Designing an antibody against a helix-turn-helix domain protein

The binder covers a largely helical surface of this helix-turn-helix domain protein, where aromatic and aliphatic side chains lie among a few charged ones. The binder is an antibody Fv, a pair of heavy and light variable domains. All structures and changes in binding here are predictions, not measurements.

Target: MLGGDRLKFLRIYHSLTQKHMAECLGCSTRWIKGIERCEVIPTEKMYHDWLDCCYGLLKPREEKKTSKKAKVKNNSVKQ

Starting design: VH: QVQLQESGPGLVKPSETLSLTCTVSGGSISSRNYVWTWIRQSPGKGLEWIGHINHRGATKYNPSLKSRLTISIDTSKTQFSLKLSSVTAADTAIYYCVREDVTTGFDIWGQGTMVTVSS VL: DIQMTQSPSSLSASVGDRVTITCQASQDIRNFLNWYQQKPGKAPKLLIYDASKLHTGVPSRFSGSGSGTDFTFTISSLQPEDIATYFCQHLYLMPPAFGGGTKVEIK

Co-folded model of the target and the binder:
């Protein structure tokens, strides 16, 4: 599993914002920043999703009108 | 010990399709930690990144070549391939298949194969 | 796109000399820069990644430094087997790009 420095490197290399990554992973940008500062250790699933997001296998979710469970904030990443 | 070997025709006619295959031996092609890459080197020019494919088939292409370029992967044969359509003399180069380690960079290279575009 | 400019384009030096090659990026690339060695008739070989980290099995006479736009590659004591062309390459933004190379010869 890559450290937070290398995950940040991959995001930048793929021209992704922290908000784009947060939306891919379904988390806040604060969580992304914590991972990149090595303050939080990502789970194995978050690590795989990070790589999949970088390499185009996982896309940011658009805001959807669905059940009340879908009242998450719009991310800052445009689609 | 992982080794990469390019194969394909060394001579291609203008307007036709350049087609190369890279065979990966001594290791798996299925890791998230590696990206399978094509790079070319023109005589007298520097090195040029063509594009890459990951273990699940996701691709990225150099914008300058994207409209003519297809990279594909066959994990059962441990191979990935390059097709470049509508070639011209500008596509004459040594073509390398390359393993990109996501932590370091282009860490394992094939020996390269010369492709000449000529009538 | 990010352009990489190497200098010099070629140099000749004696065995045991200190050799220095520079690389300049057209914009800030932090430390996301690699150095490669290409011996005549061979594929390039990764020597240094992240500007200063030696790749596995690379002799300690090779080193790198710099960040931002200006980077330096050094061979502390040139050996006969170091006859090669050396390339810098950024991995800051896609597409990655290589410098034009520096050919190193022995006098």
């Amino acid at each position: 599993m890559l450290g937070g420095d290398r995950l940040k490197f991959l995001r930048i290399y793929h021209s992704l914002t922290q908000k784009h990554m947060a939306e891919c992973l379904g988390c806040s940008t604060r969580w992304i920043k914590g991972i990149e500062r090595c303050e939080v250790i990502p789970t194995e699933k978050m690590y795989h999703d990070w790589l999949d997001c970088c390499y185009g296998l996982l896309k940011p979710r658009e805001e959807k009108k669905t059940s009340k469970k879908a009242k998450v904030k719009n991310n800052s990443v445009k689609q | 010990q992982v080794q990469l070997q390019e194969s394909g025709p060394g001579l291609v006619k203008p307007s036709e399709t350049l087609s190369l295959t890279c065979t990966v031996s001594g290791g798996s092609i299925s890791s998230r930690n590696y990206v399978w890459t094509w790079i070319r080197q023109s005589p007298g020019k520097g090195l040029e990144w063509i594009g890459h494919i990951n273990h699940r088939g996701a691709t990225k292409y150099n914008p300058s070549l994207k409209s003519r370029l297809t990279i594909s992967i066959d994990t059962s044969k441990t191979q990935f391939s390059l097709k470049l359509s509508s070639v011209t003399a500008a596509d004459t180069a040594i073509y390398y298949c390359v393993r990109e380690d996501v932590t370091t960079g282009f860490d394992i290279w094939g020996q390269g194969t010369m492709v000449t575009v000529s009538s | 796109d990010i352009q990489m400019t190497q200098s010099p384009s070629s140099l000749s030096a004696s065995v045991g000399d200190r050799v220095t090659i520079t690389c300049q990026a057209s914009q800030d690339i932090r430390n996301f820069l690699n150095w490669y060695q290409q011996k005549p008739g061979k594929a390039p070989k990764l020597l240094i990644y992240d500007a200063s980290k030696l790749h596995t099995g690379v002799p300690s006479r090779f080193s790198g430094s710099g960040s931002g736009t200006d980077f330096t590659f050094t061979i502390s004591s040139l050996q006969p087997e170091d006859i090669a062309t050396y390339f810098c390459q950024h991995l800051y933004l896609m597409p990655p790009a290589f410098g034009g190379g520096t050919k190193v010869e022995i006098k």

H: and L: mark the binder's heavy and light chains, each numbered sequentially; unprefixed residues belong to the target. Initially the light chain covers Phe9, Ile12, Tyr13 and His14, the heavy chain covers Leu2 and the stretch from Tyr47 to Leu57, and both meet Arg6. Each mutant is made from, and compared with, the best design so far: the incumbent.

1. Q: H:His55, in CDR-H2, has no steady target contact. Is the H:H55R mutant predicted to outperform the incumbent at binding?

A: No, it underperforms. The arginine has no reliable modelled position, so contacts cannot explain the loss.

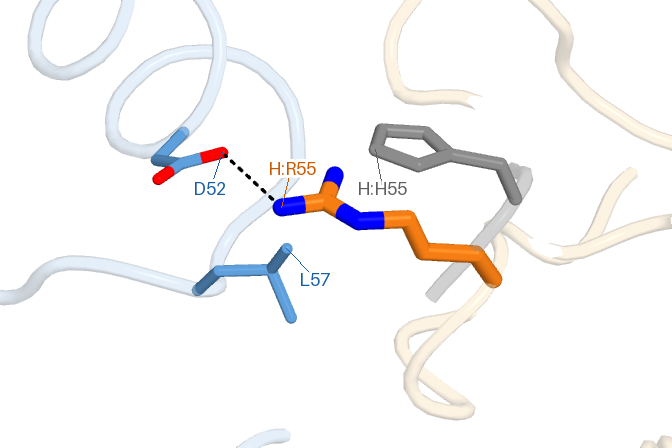
H:H55R with target Asp52 and Leu57, showing the old side chain in gray, the new one in orange and target residues in blue. Dashes in these pictures mark polar contacts in a single prediction; the description keeps to bonds found in a majority of the models.

2. Q: H:Val102, in CDR-H3, rests against Leu2, Leu10 and Tyr55, and its backbone hydrogen-bonds to Arg6. Would H:V102I tighten or loosen the predicted grip?

A: Tighten it, and the change is kept. Isoleucine retains Leu2 and Arg6 but leaves Leu10 and Tyr55. Hydrogen bonds from H:Asn33 to Tyr47 and between the backbones of L:Tyr92 and Tyr13 also disappear. A larger hydrophobic side chain may suit these nonpolar surroundings, though the contacts do not account for the gain.

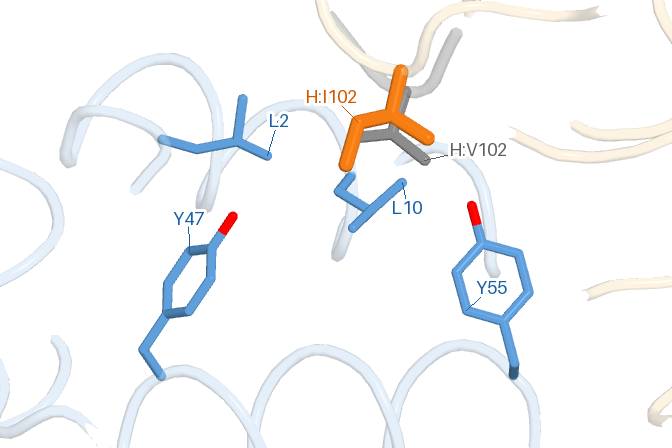
H:V102I with target Leu2, Leu10, Tyr47 and Tyr55.

3. Q: L:Tyr92, in CDR-L3, lies against Ile12. Is computed binding diminished in the L:Y92I mutant?

A: Yes, diminished. Isoleucine meets Phe9 instead, and H:Ile102 loses its backbone hydrogen bond to Arg6. A flat ring probably covers Ile12 better than a short, branched side chain can.

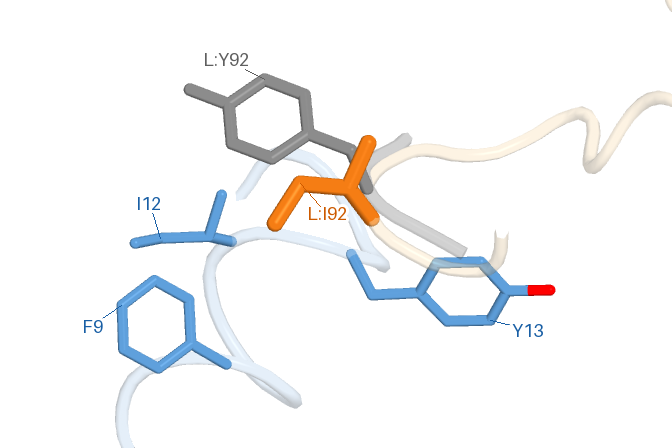
L:Y92I with target Phe9, Ile12 and Tyr13.

4. Q: L:Phe32, in CDR-L1, sits against Phe9. Is the L:F32V mutant expected to outperform the incumbent?

A: Yes, and it becomes the incumbent. Valine still touches Phe9, H:Ile102 now reaches Leu51, and L:Tyr92 regains its backbone hydrogen bond with Tyr13, although L:Leu93 slips off Ile12. The smaller side chain may let the neighbouring loops settle more comfortably onto the target.

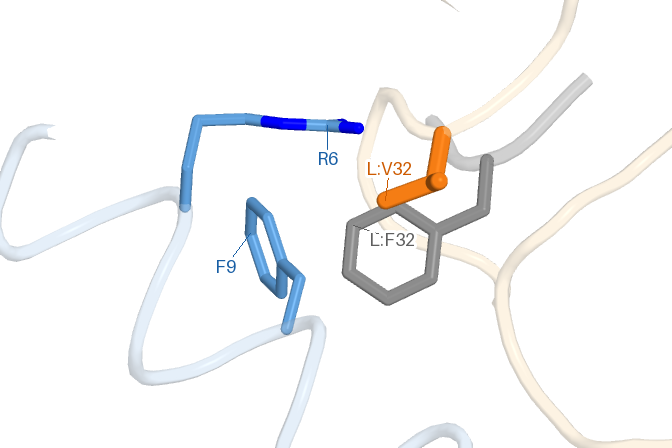
L:F32V with target Arg6 and Phe9.

5. Q: H:His55 still has no steady partner. On this incumbent, would H:H55R tighten or loosen the modelled grip?

A: Loosen it. This time the arginine forms a salt bridge with Asp52, but H:Arg56 loses its own bridge to that residue. H:Ala58 leaves Tyr55 and Leu57, while H:Asn54 gains contacts with that pair and H:Ile102 with Tyr55. The new bridge seems merely to replace an existing one, at the price of rearranging the loop.

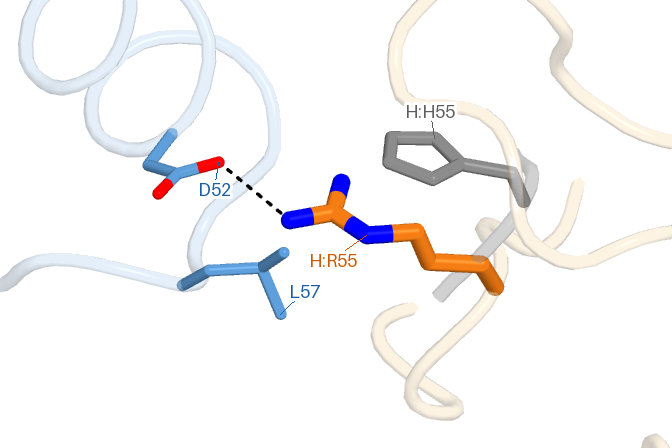
H:H55R with target Asp52 and Leu57.

6. Q: L:Leu93, in CDR-L3, only grazes Ile12, Tyr13 and Ser15. Is predicted binding diminished in the L:L93M mutant?

A: Yes, diminished. Methionine brushes the same residues just as lightly, so the contacts offer no explanation. Its greater flexibility may be a cost with nothing to repay it.

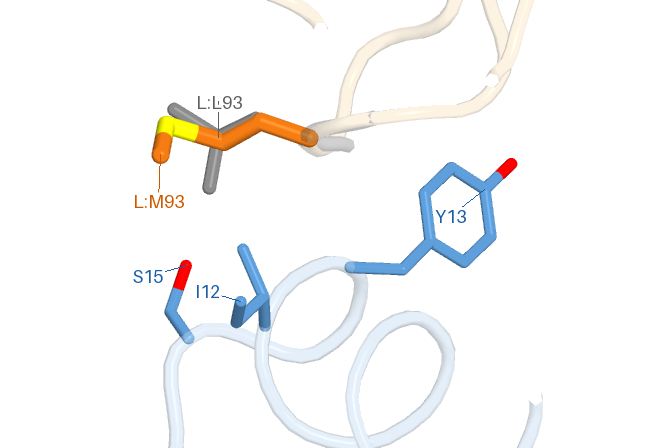
L:L93M with target Ile12, Tyr13 and Ser15.

7. Q: L:Met94, in CDR-L3, nestles against Tyr13 and His14 and shares a backbone hydrogen bond with Tyr13. Is the L:M94Y mutant predicted to outperform the incumbent?

A: No, it underperforms by a wide margin. The tyrosine cannot be placed with confidence, so any reason is tentative. A bulky, rigid ring may not fit where the loop runs so close to the target's backbone.

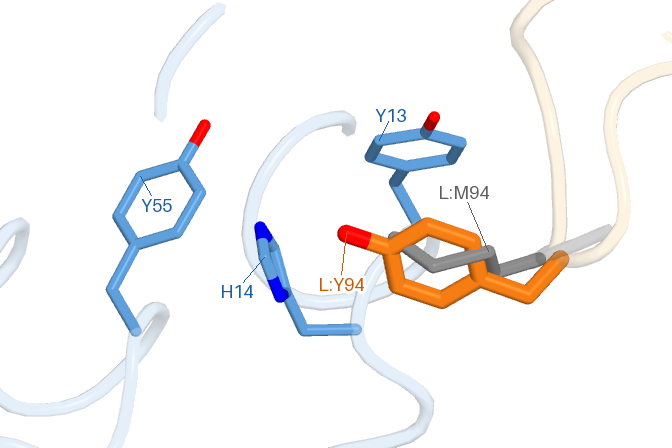
L:M94Y with target Tyr13, His14 and Tyr55.

8. Q: L:Asp50, in CDR-L2, forms a salt bridge with Arg6. Would L:D50N tighten or loosen the predicted grip?

A: Neither, likely, so the incumbent stays. The new asparagine and L:Asn31 hydrogen-bond to Arg6, while the backbones of H:Ile102 and H:Thr103 let go of it and H:Ala58 leaves Tyr55. Arg6 appears able to trade partners, with neutral hydrogen bonds standing in for the charge pair.

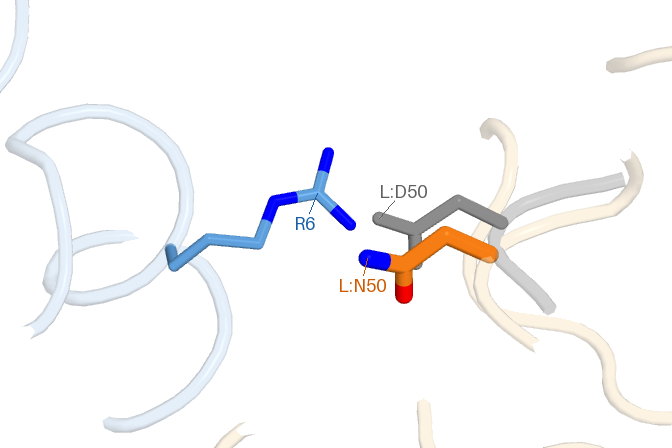
L:D50N with target Arg6.

9. Q: H:Asn54, in CDR-H2, makes only glancing contact with Tyr55 and Leu57. Is computed binding diminished in the H:N54Y mutant?

A: No; it is enhanced, and the change is carried forward. Tyrosine packs against both residues. H:His52 also meets Tyr55 as H:Ala58 leaves it, and H:His55 now hydrogen-bonds to Asp52 and touches Leu57. The ring probably buries hydrophobic surface that the small, polar asparagine left open.

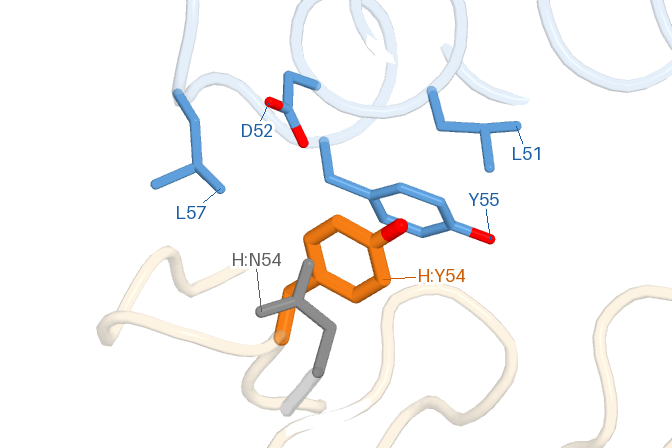
H:N54Y with target Leu51, Asp52, Tyr55 and Leu57.

10. Q: L:Leu91, in CDR-L3, leans on Tyr13. Is the L:L91S mutant expected to outperform the incumbent?

A: No, they perform alike, and leucine stays. Serine still touches Tyr13, and L:Leu93 returns to Ile12. Leucine's extra bulk apparently adds little here.

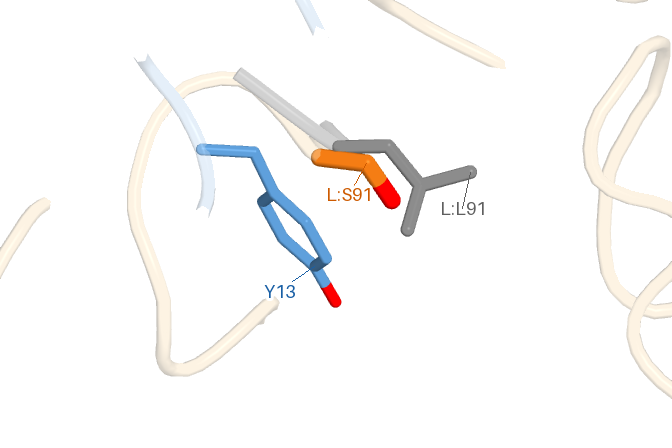
L:L91S with target Tyr13.

11. Q: L:Arg30, in CDR-L1, lies along Phe9. Would L:R30S tighten or loosen the modelled grip?

A: Neither, likely, and the change is set aside. Serine keeps the contact with Phe9, which L:Tyr92 now touches too. Neither arginine's length nor its charge seems necessary.

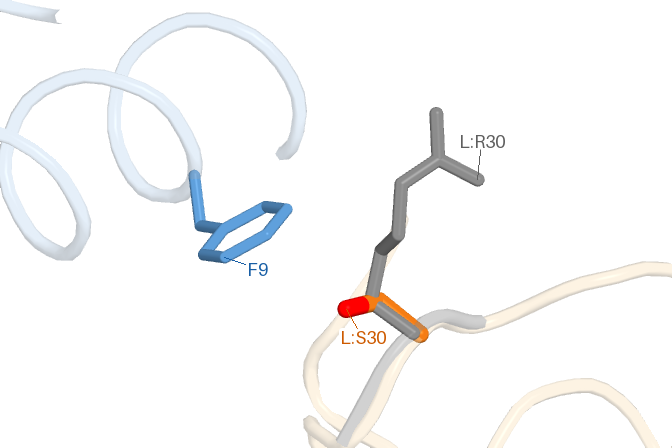
L:R30S with target Phe9.

12. Q: L:Met94 still holds Tyr13 and His14, with its backbone bonded to that of Tyr13. Is predicted binding diminished in the L:M94I mutant?

A: No, it is undiminished, but no better, so methionine remains. Isoleucine preserves these contacts, while L:Tyr92 gains Phe9 and L:Leu93 gains Ile12. Taken with the tyrosine result, this suggests a space suited to a medium-sized hydrophobic side chain.

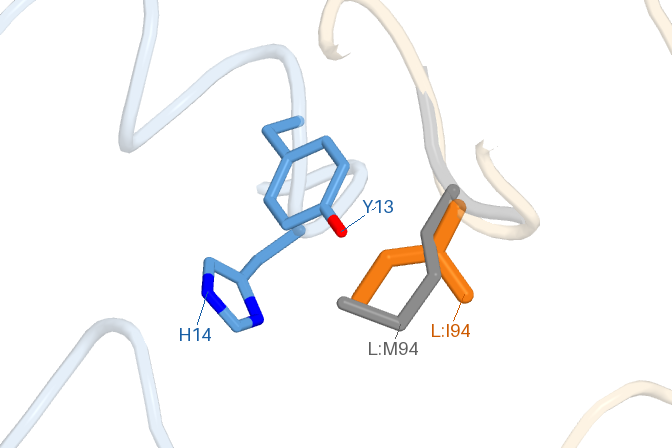
L:M94I with target Tyr13 and His14.

13. Q: L:Leu93 again only skims Ile12, Tyr13 and Ser15. Is the L:L93F mutant predicted to outperform the incumbent?

A: No, they perform alike, and leucine is retained. Phenylalanine settles on Ile12, and L:Tyr92 reaches Phe9. This position may be too peripheral for added packing to count for much.

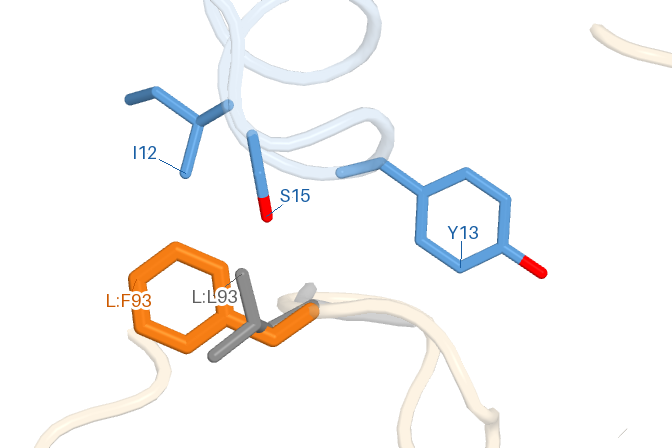
L:L93F with target Ile12, Tyr13 and Ser15.

14. Q: H:Thr103, in CDR-H3, touches Leu2 and hydrogen-bonds to Arg6 through its backbone. Would H:T103D tighten or loosen the computed grip?

A: Neither, likely, so threonine stays. Aspartate keeps Leu2 but loses the hydrogen bond, and forms no salt bridge with Arg6. H:Ile102 picks up Tyr55 and L:Tyr92 picks up Phe9, which may offset the loss. Opposite charges on nearby residues do not guarantee a pairing.

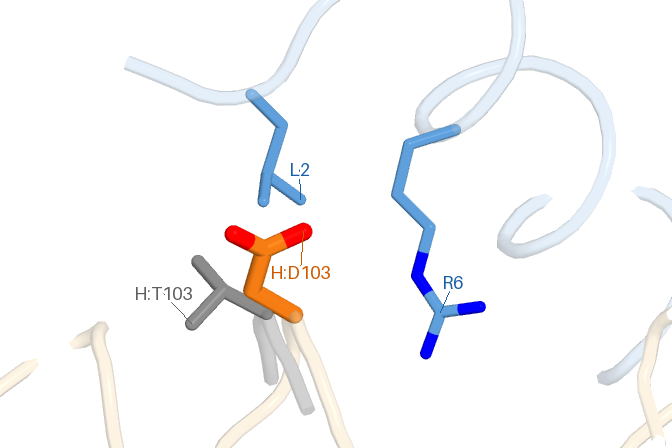
H:T103D with target Leu2 and Arg6.

15. Q: L:Pro96, in CDR-L3, presses against Tyr13. Is predicted binding diminished in the L:P96I mutant?

A: Yes, greatly. Isoleucine still meets Tyr13, but the heavy chain's contacts shift. H:Arg32 and H:His55 lose their bonds to Asp52, and H:His52 leaves Tyr55. In exchange, H:Arg32 and H:Ala58 contact Tyr55, and H:Glu100 hydrogen-bonds to Tyr13. Proline's compact, rigid ring probably shapes the loop where the two chains meet, which would explain such distant effects.

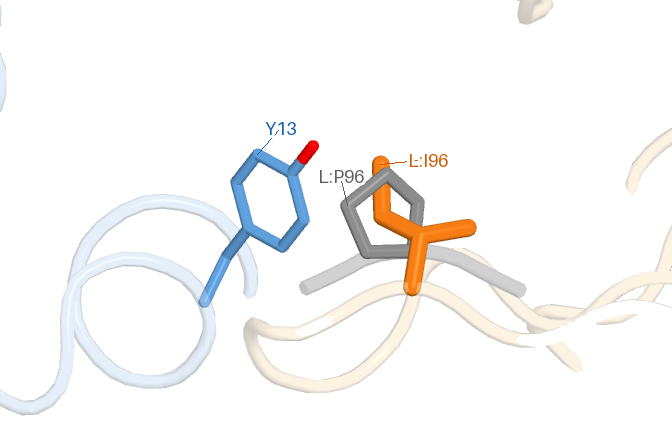
L:P96I with target Tyr13.

16. Q: L:Tyr92 covers Ile12 and shares a backbone hydrogen bond with Tyr13. Is the L:Y92F mutant expected to outperform the incumbent?

A: No, they perform alike, and tyrosine stays. Phenylalanine keeps Ile12, though the backbone bond is lost. Since isoleucine fared worse here, the ring seems to matter more than the hydroxyl.

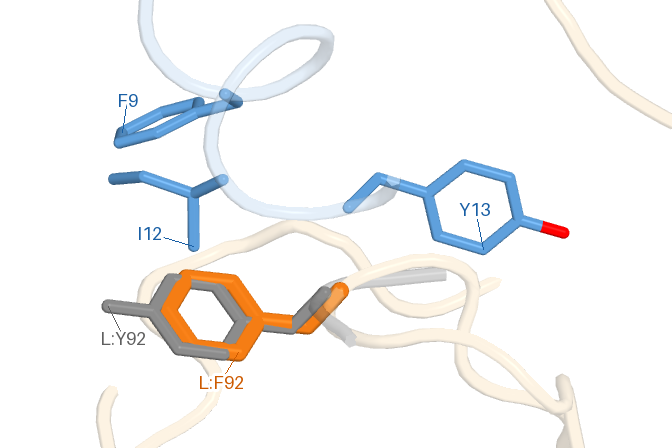
L:Y92F with target Phe9, Ile12 and Tyr13.

The best design overall is H:V102I + L:F32V + H:N54Y. It is predicted to bind far better than the starting design, and its interface is modelled with confidence.

Final design: VH: QVQLQESGPGLVKPSETLSLTCTVSGGSISSRNYVWTWIRQSPGKGLEWIGHIYHRGATKYNPSLKSRLTISIDTSKTQFSLKLSSVTAADTAIYYCVREDITTGFDIWGQGTMVTVSS VL: DIQMTQSPSSLSASVGDRVTITCQASQDIRNVLNWYQQKPGKAPKLLIYDASKLHTGVPSRFSGSGSGTDFTFTISSLQPEDIATYFCQHLYLMPPAFGGGTKVEIK

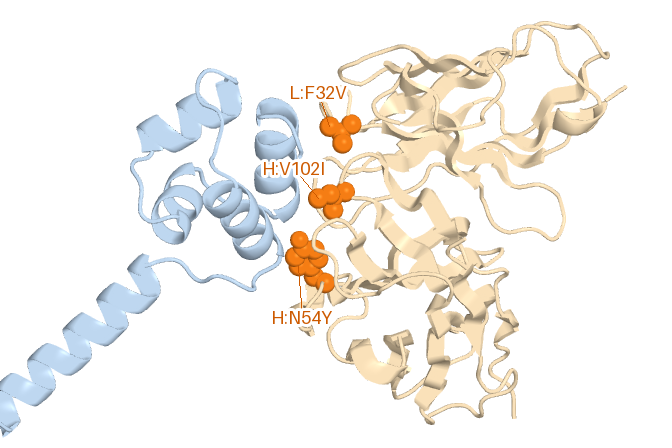
The whole final complex, with the target in pale blue, the binder in pale orange and side chains that differ from the start as orange spheres.

What does this target want from a binder? The predictions favor hydrophobic side chains of well-matched size: an aromatic ring at H:54 over Tyr55 and Leu57, isoleucine at H:102 against Leu2 and Leu51, and valine rather than phenylalanine at L:32 beside Phe9. Along Ile12, Tyr13 and His14, they favor an aromatic residue at L:92, methionine or isoleucine at L:94, and proline at L:96.

Polar contacts complete the modelled interface: H:Arg32 and H:His55 engage Asp52, H:Lys60 bonds to His14 and the backbone of Cys54, and L:Asp50 and the CDR-H3 backbone hold Arg6. L:30, L:50, L:91 and H:103 each tolerate the substitution tried, without gain. The predictions argue against arginine at H:55, isoleucine at L:92 and methionine at L:93, and most strongly against tyrosine at L:94 and isoleucine in place of L:Pro96.